The target was the microcin J25-processing protein McjB C-terminal domain-containing protein, from an archaeon.

Target sequence, possibly a single domain: MPKGDCYKANGRIVMKKMSASDAKNWILCHGVGILQTDGKPFGHAWVENGSRCIDKSNDQDINLPKKLYYQLGNFPVKGYKIYKYTPEQTGLAMVRNKHWGPWDLKPPR

Starting nanobody sequence: QVQLVETGGGLVQPGGSLRLSCTASGFGIFGINTTWYRQAPGKQRELVAVIRRDSPEFNYTDSVRGRFTISRDNTKNMVYLQMNSLKPEDTAVYYCNVGFTGSWGQGTQVTVSS

All structures were computer-generated, and the effects on binding were predicted from them rather than measured.

With N33D/F100L, predicted affinity rose over the starting design. In CDR1, D33 kept the hydrogen bonds to target Q36 and bonded to the side chain of Q71 instead of its backbone. In CDR3, F100 had filled a largely hydrophobic target pocket formed by F42, H44, Y69, L72, G73 and F75. The smaller leucine gave up F42 and H44 but gained a backbone hydrogen bond with L72, perhaps seating the loop better. Either mutation could have been responsible, and this mutant became the incumbent.

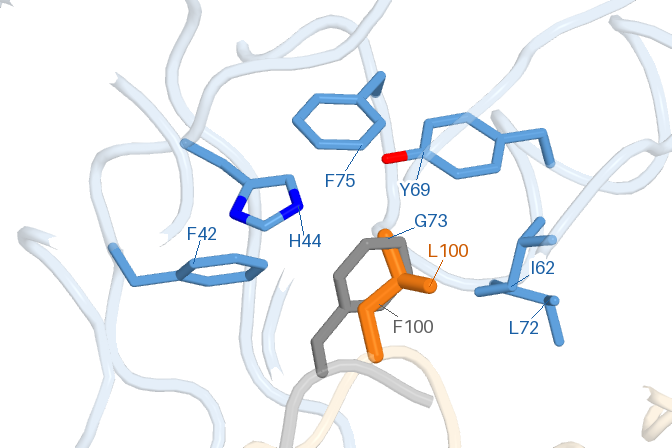
F100L near target F42, Y69, L72 and F75, with the old side chain gray, the new one orange and target residues blue. Here and below, any dashes link polar atoms that lie close in one sampled model; a bond that most other predictions lack is treated as absent in the text.

L100P/T101D made the nanobody far less likely to bind, by the model. No reliable pose emerged. Binder T101 had only grazed target N58, whereas L100 had occupied the pocket and bonded to the backbone of target L72. Proline restricts the backbone and lacks an amide hydrogen, so it may have distorted CDR3.

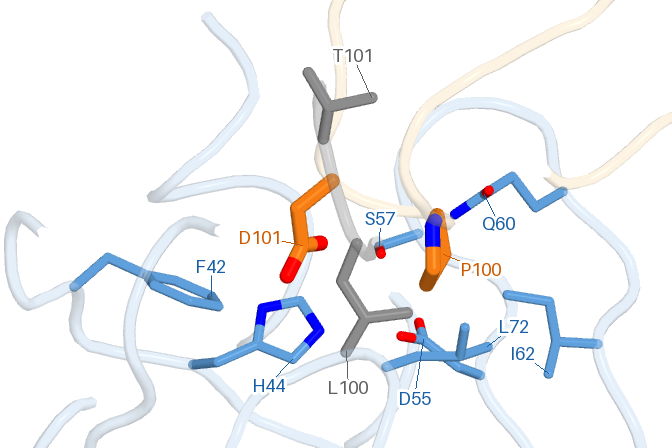
L100P/T101D overlaid on the earlier pose, near target F42, H44, D55 and L72.

Predicted affinity increased with T101E/G102R. The longer glutamate lay against target T37 and hydrogen-bonded to it, despite the nearby negative charge of target D38. Binder R102 retained glycine's backbone bond to target N58 and added a bond to the backbone of G43, while binder L100 picked up target F42. These extra CDR3 contacts plausibly explained the gain, and both mutations were carried forward.

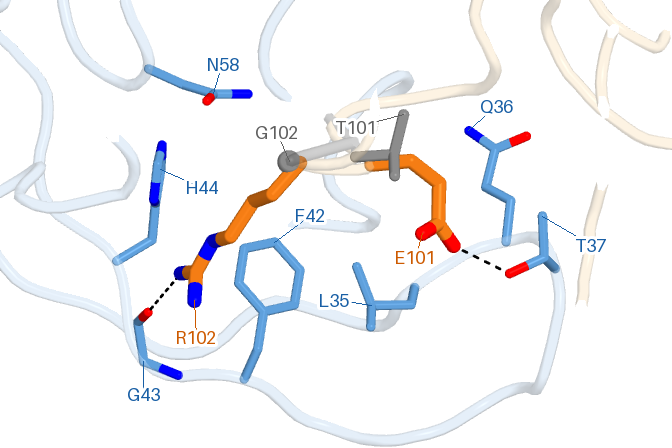
T101E/G102R beside target T37, G43 and N58.

For T35S/R53Y/L100P, predicted affinity fell steeply, and the binder could not be placed with confidence. Binder T35 had only brushed target L72, while R53 in CDR2 had hydrogen-bonded to target Q71 and N74. Proline had again replaced the leucine in the pocket, making it the leading suspect.

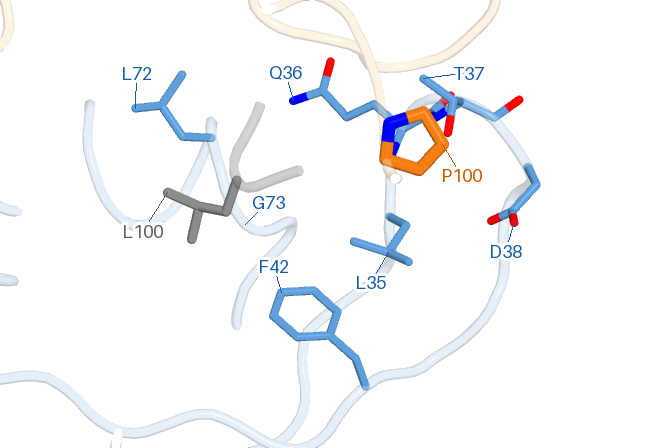
L100P overlaid on the earlier pose, near target Q36, F42 and L72.

R52Y/G99V brought a large decrease in predicted affinity. In CDR2, tyrosine touched target L68 and L72 but lost arginine's hydrogen bond to Q71. In CDR3, valine pressed against target L72, which glycine had scarcely reached. Binder D33 also lost its hold on target Q71, and binder V50 left target L68, suggesting that the added bulk displaced useful contacts along the helix.

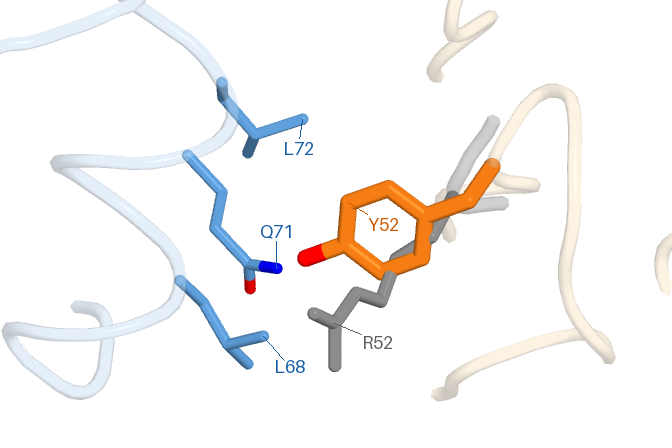
R52Y beside target L68, Q71 and L72.

The D33R/L100E mutant was much less likely to bind, by the model, and had no dependable pose. Arginine put a long, positive side chain where a short acid had linked target Q36 and Q71. Glutamate brought a charge to the hydrophobic pocket, where shedding its water would be costly. Either could have disrupted the interface.

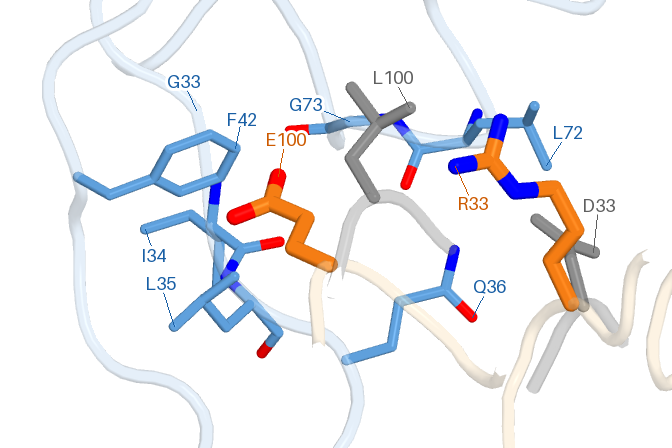
D33R/L100E overlaid on the earlier pose, near target Q36, F42 and L72.

R53E/L100S sharply lowered predicted affinity and left the binding geometry uncertain. Glutamate could not donate the hydrogen bonds that binder R53 had made to target Q71 and N74. Serine was probably too small and polar to replace leucine against the target's aromatic F42, Y69 and F75.

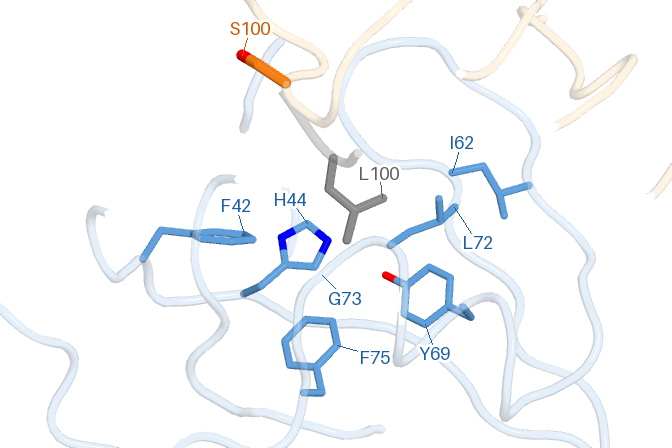
L100S overlaid on the earlier pose, near target F42, Y69, L72 and F75.

With I29F/G31T/I32V, the nanobody was more likely to bind, by the model. CDR1 positions 29 and 31 had no stable contact with the target before or after, and valine rested on target Q36 as isoleucine had. Elsewhere, binder V50 gained target L64, and binder R53 lost its bond to the backbone of target Q71. The contacts did not clearly explain the gain, though a change in loop shape was possible. All three mutations joined the incumbent.

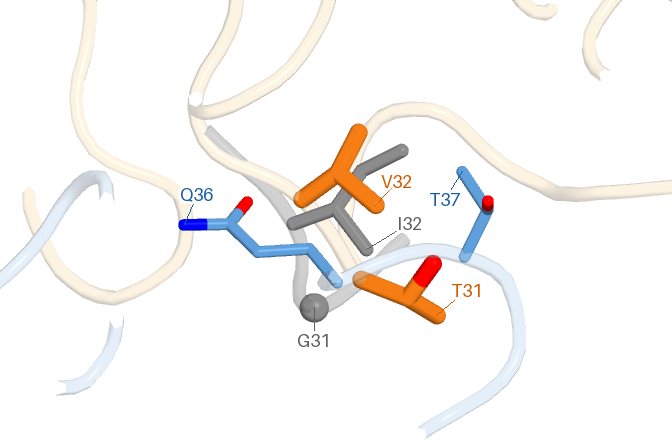
G31T/I32V with target Q36 and T37.

Predicted affinity fell far below the new incumbent's with R53A/D54S/R102N, which gave no trustworthy pose. Binder R53 and D54 had hydrogen-bonded to target N74 and Q71, respectively, and shorter residues might not have reached them. Binder R102 had bonded to target N58 through its backbone, so that contact revealed no need for arginine itself.

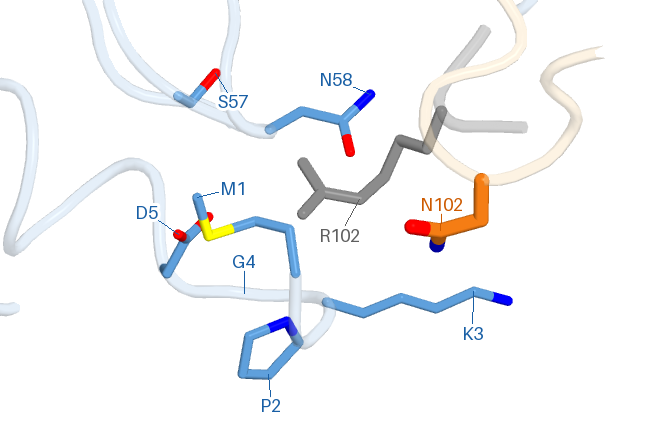
R102N overlaid on the earlier pose, near target G4, S57 and N58.

T35S/V50R greatly decreased predicted affinity, and the model found no convincing placement. Binder T35 had by now settled against target L72, and binder V50 against target L64 and L68. Serine removed a methyl group from this leucine-rich surface, while arginine brought bulk and charge to it, probably the more disruptive change.

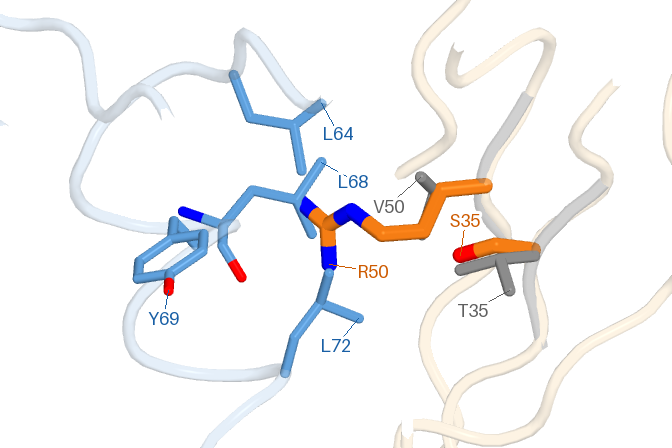
T35S/V50R overlaid on the earlier pose, near target L64, L68 and L72.

R52I/R53A/R102N left the nanobody far less likely to bind, by the model, again without a reliable pose. Isoleucine removed a positive charge near target K67, but neither it nor alanine could supply the arginines' hydrogen bonds to target Q71 and N74. R53A and R102N had now appeared together in two large losses, with their effects unseparated.

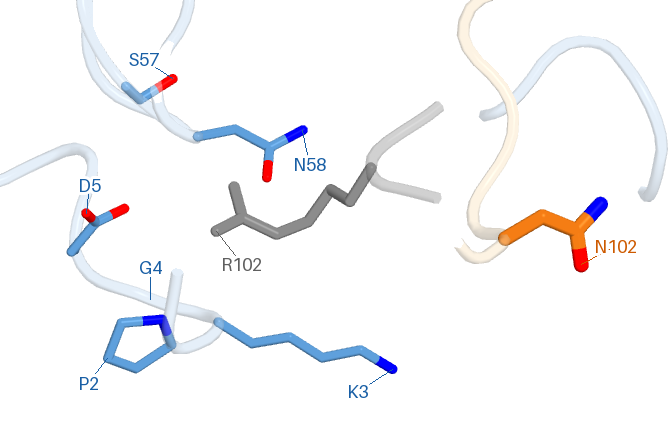
R102N overlaid on the earlier pose, near target K3, D5 and N58.

Predicted affinity decreased with V32P/G99I. Proline kept little of valine's contact with target Q36. Isoleucine reached target I62 and L72, but binder D33 lost target Q71 and binder T35 lost target L72. G99V had accompanied the same loss at Q71, suggesting that a branched side chain at binder position 99 crowded its neighbors off the helix.

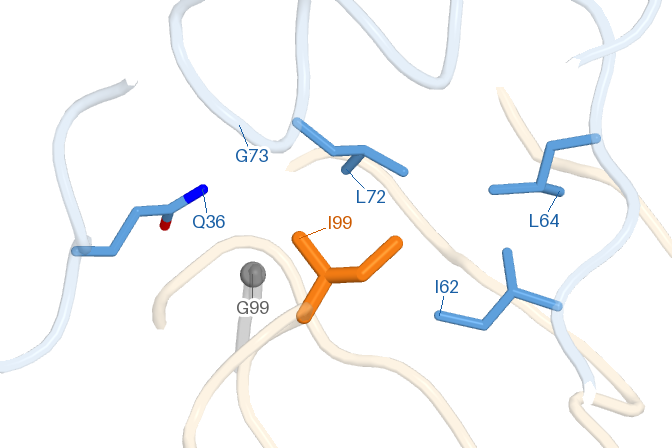
G99I beside target Q36, I62 and L72.

For D33G/R53K, predicted affinity fell. Lysine preserved the hydrogen bond to target N74 and also touched Q71. Glycine kept only the backbone bond to target Q36, giving up aspartate's side-chain bonds to Q36 and Q71 and its contact with L72. The loss of aspartate therefore seemed the likelier cause.

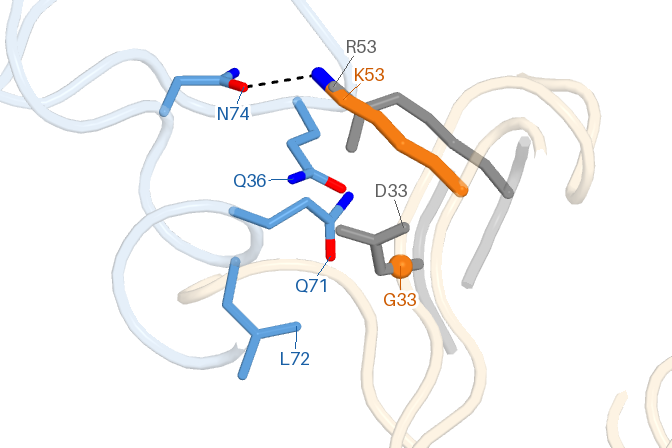
D33G/R53K beside target Q36, Q71, L72 and N74.

R52I/R53A/D54S left predicted affinity about unchanged. Isoleucine still lay against target L68 and Q71, but the hydrogen bonds from these CDR2 positions to target Q71 and N74 disappeared. Less repulsion from target K67 may have compensated, as may new contacts from binder E57 to target L68 and binder E101 to target L35. The incumbent stayed. Because these mutations were tolerated together, R102N became the probable cause of the large losses in both mutants that carried it.

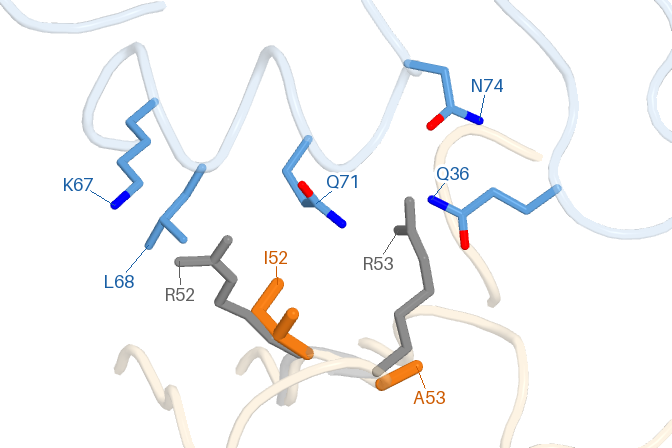
R52I/R53A near target K67, L68, Q71 and N74.

With D33E/L100Y, binding became much less likely, by the model, and no pose was well supported. Glutamate kept the charge but lengthened a side chain that had fitted between target Q36 and Q71. Tyrosine brought a ring and a polar hydroxyl to leucine's pocket. Either could have been too large for its site.

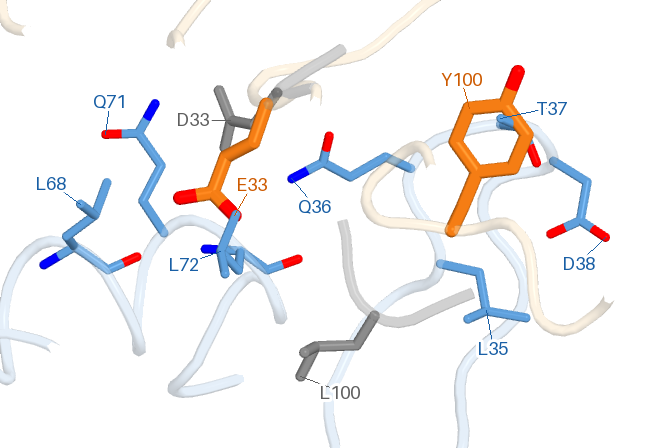
D33E/L100Y overlaid on the earlier pose, near target Q36, Q71 and L72.

R52N/L100Y caused a steep fall in predicted affinity. Asparagine still bonded to target Q71 but lost arginine's packing against L68 and Q71. Tyrosine retained leucine's pocket contacts and added a hydrogen bond to target Y69. However, binder D33 and T35 lost target Q71 and L72, respectively, so accommodating the ring may have cost contacts nearby.

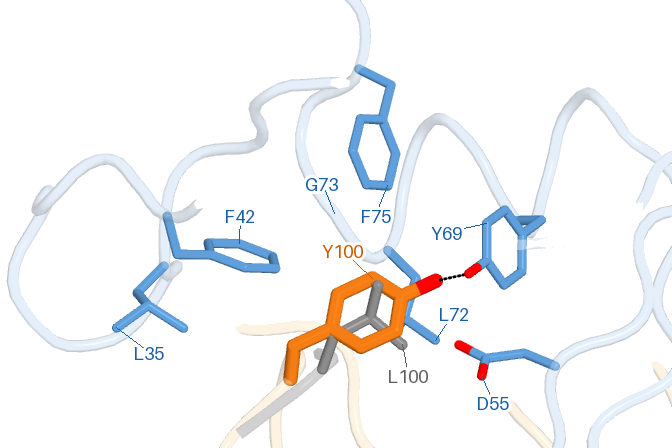
L100Y among target F42, Y69, L72 and F75.

Predicted affinity decreased greatly with R53W/R102L. Tryptophan lost the bond to target N74 and lay against the target's own R52. Leucine touched target F42, and its backbone no longer bonded to target N58. The new partners suggested a shifted binding mode, consistent with binder R102 helping to position CDR3, although the bulky tryptophan could also have contributed.

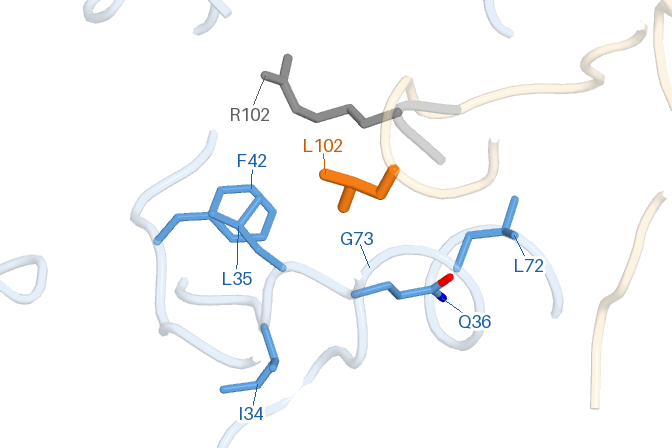
R102L near target L35, F42 and L72, with the earlier binder overlaid on the mutant's pose.

The V50Q/R53E/L100A mutant was far less likely to bind, by the model, and its placement was unresolved. Glutamine put a polar group where valine had met target L64 and L68, glutamate reversed the charge beside target N74, and alanine would have left much of the pocket empty. Weakening both hydrophobic contacts at once was a plausible explanation.

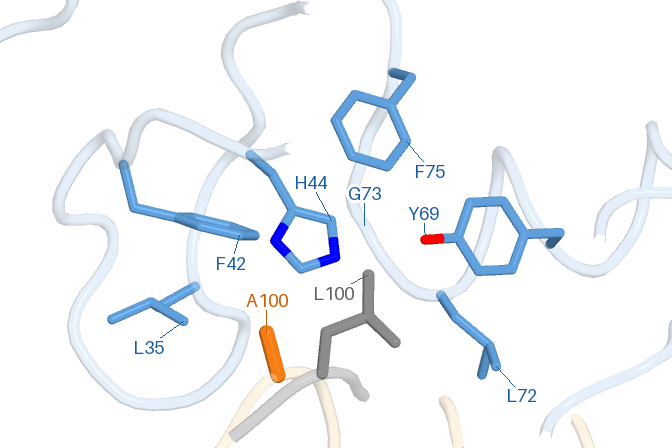
L100A overlaid on the earlier pose, near target F42, Y69, L72 and F75.

With V98I/L100Y, predicted affinity fell sharply. Isoleucine touched target T37 just as valine had. Tyrosine lost target F42 and F75, instead meeting I62 and bonding to the backbone of Y69. The backbone pairing between binder L47 and target D61 also disappeared, as did binder V50's contact with target L64. Every mutant containing L100Y had fared much worse, which pointed to the tyrosine, though it was never tested alone.

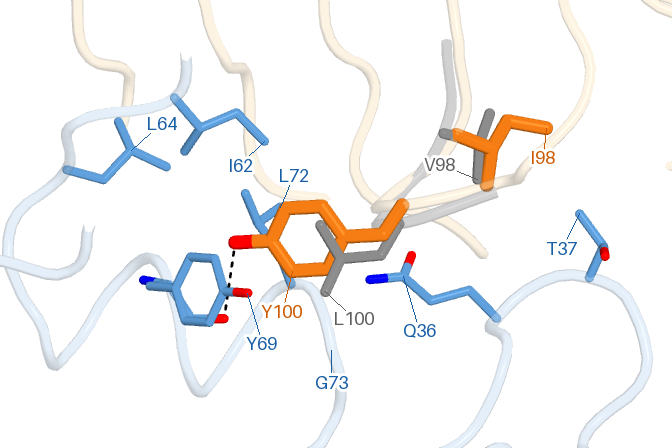
V98I/L100Y beside target T37, I62, Y69 and L72.

The best design overall carried I29F/G31T/I32V/N33D/F100L/T101E/G102R. Its predicted affinity was far above that of the starting nanobody, and its interface was modelled with confidence.

Final sequence: QVQLVETGGGLVQPGGSLRLSCTASGFGFFTVDTTWYRQAPGKQRELVAVIRRDSPEFNYTDSVRGRFTISRDNTKNMVYLQMNSLKPEDTAVYYCNVGLERSWGQGTQVTVSS

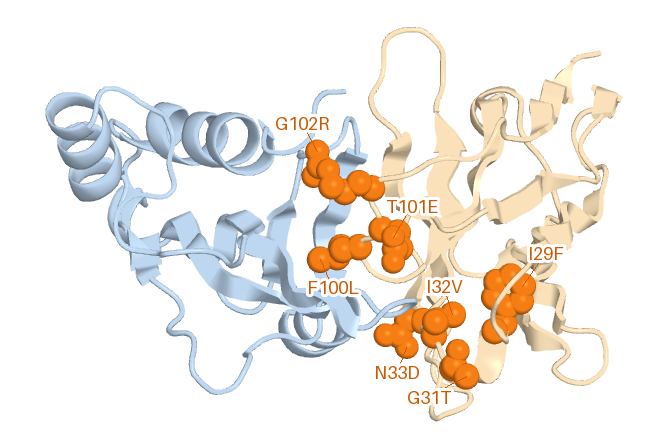
The final complex, with the target pale blue, the binder pale orange and side chains that differ from the start as orange spheres.

Taken together, the predictions favored a binder that covered the target's hydrophobic surface without crowding it. Leucine was preferred at binder position 100, in the pocket lined by target F42, Y69, L72, G73 and F75, although phenylalanine also fitted. Compact binder residues V50 and T35 covered target L64, L68 and L72, and glycine at binder position 99 appeared to leave room for that fit.

Around this core, the predictions favored a short acid at binder position 33 to link target Q36 and Q71, along with the binder pair E101 and R102, which bonded to target T37 and N58. The unmutated framework held the other side, where binder Y37, Q39, Q44, R45, L47 and W104 engaged the target segment from D59 to I62 through backbone pairing, side-chain hydrogen bonds, a salt bridge and packing. The hydrogen bonds from binder positions 52 to 54 appeared dispensable.

The changes to avoid, as inferred from mutations made in combination, were proline, tyrosine, or small or charged residues at binder position 100, branched residues at 99, long polar or charged residues at 50, and replacement of D33 or R102.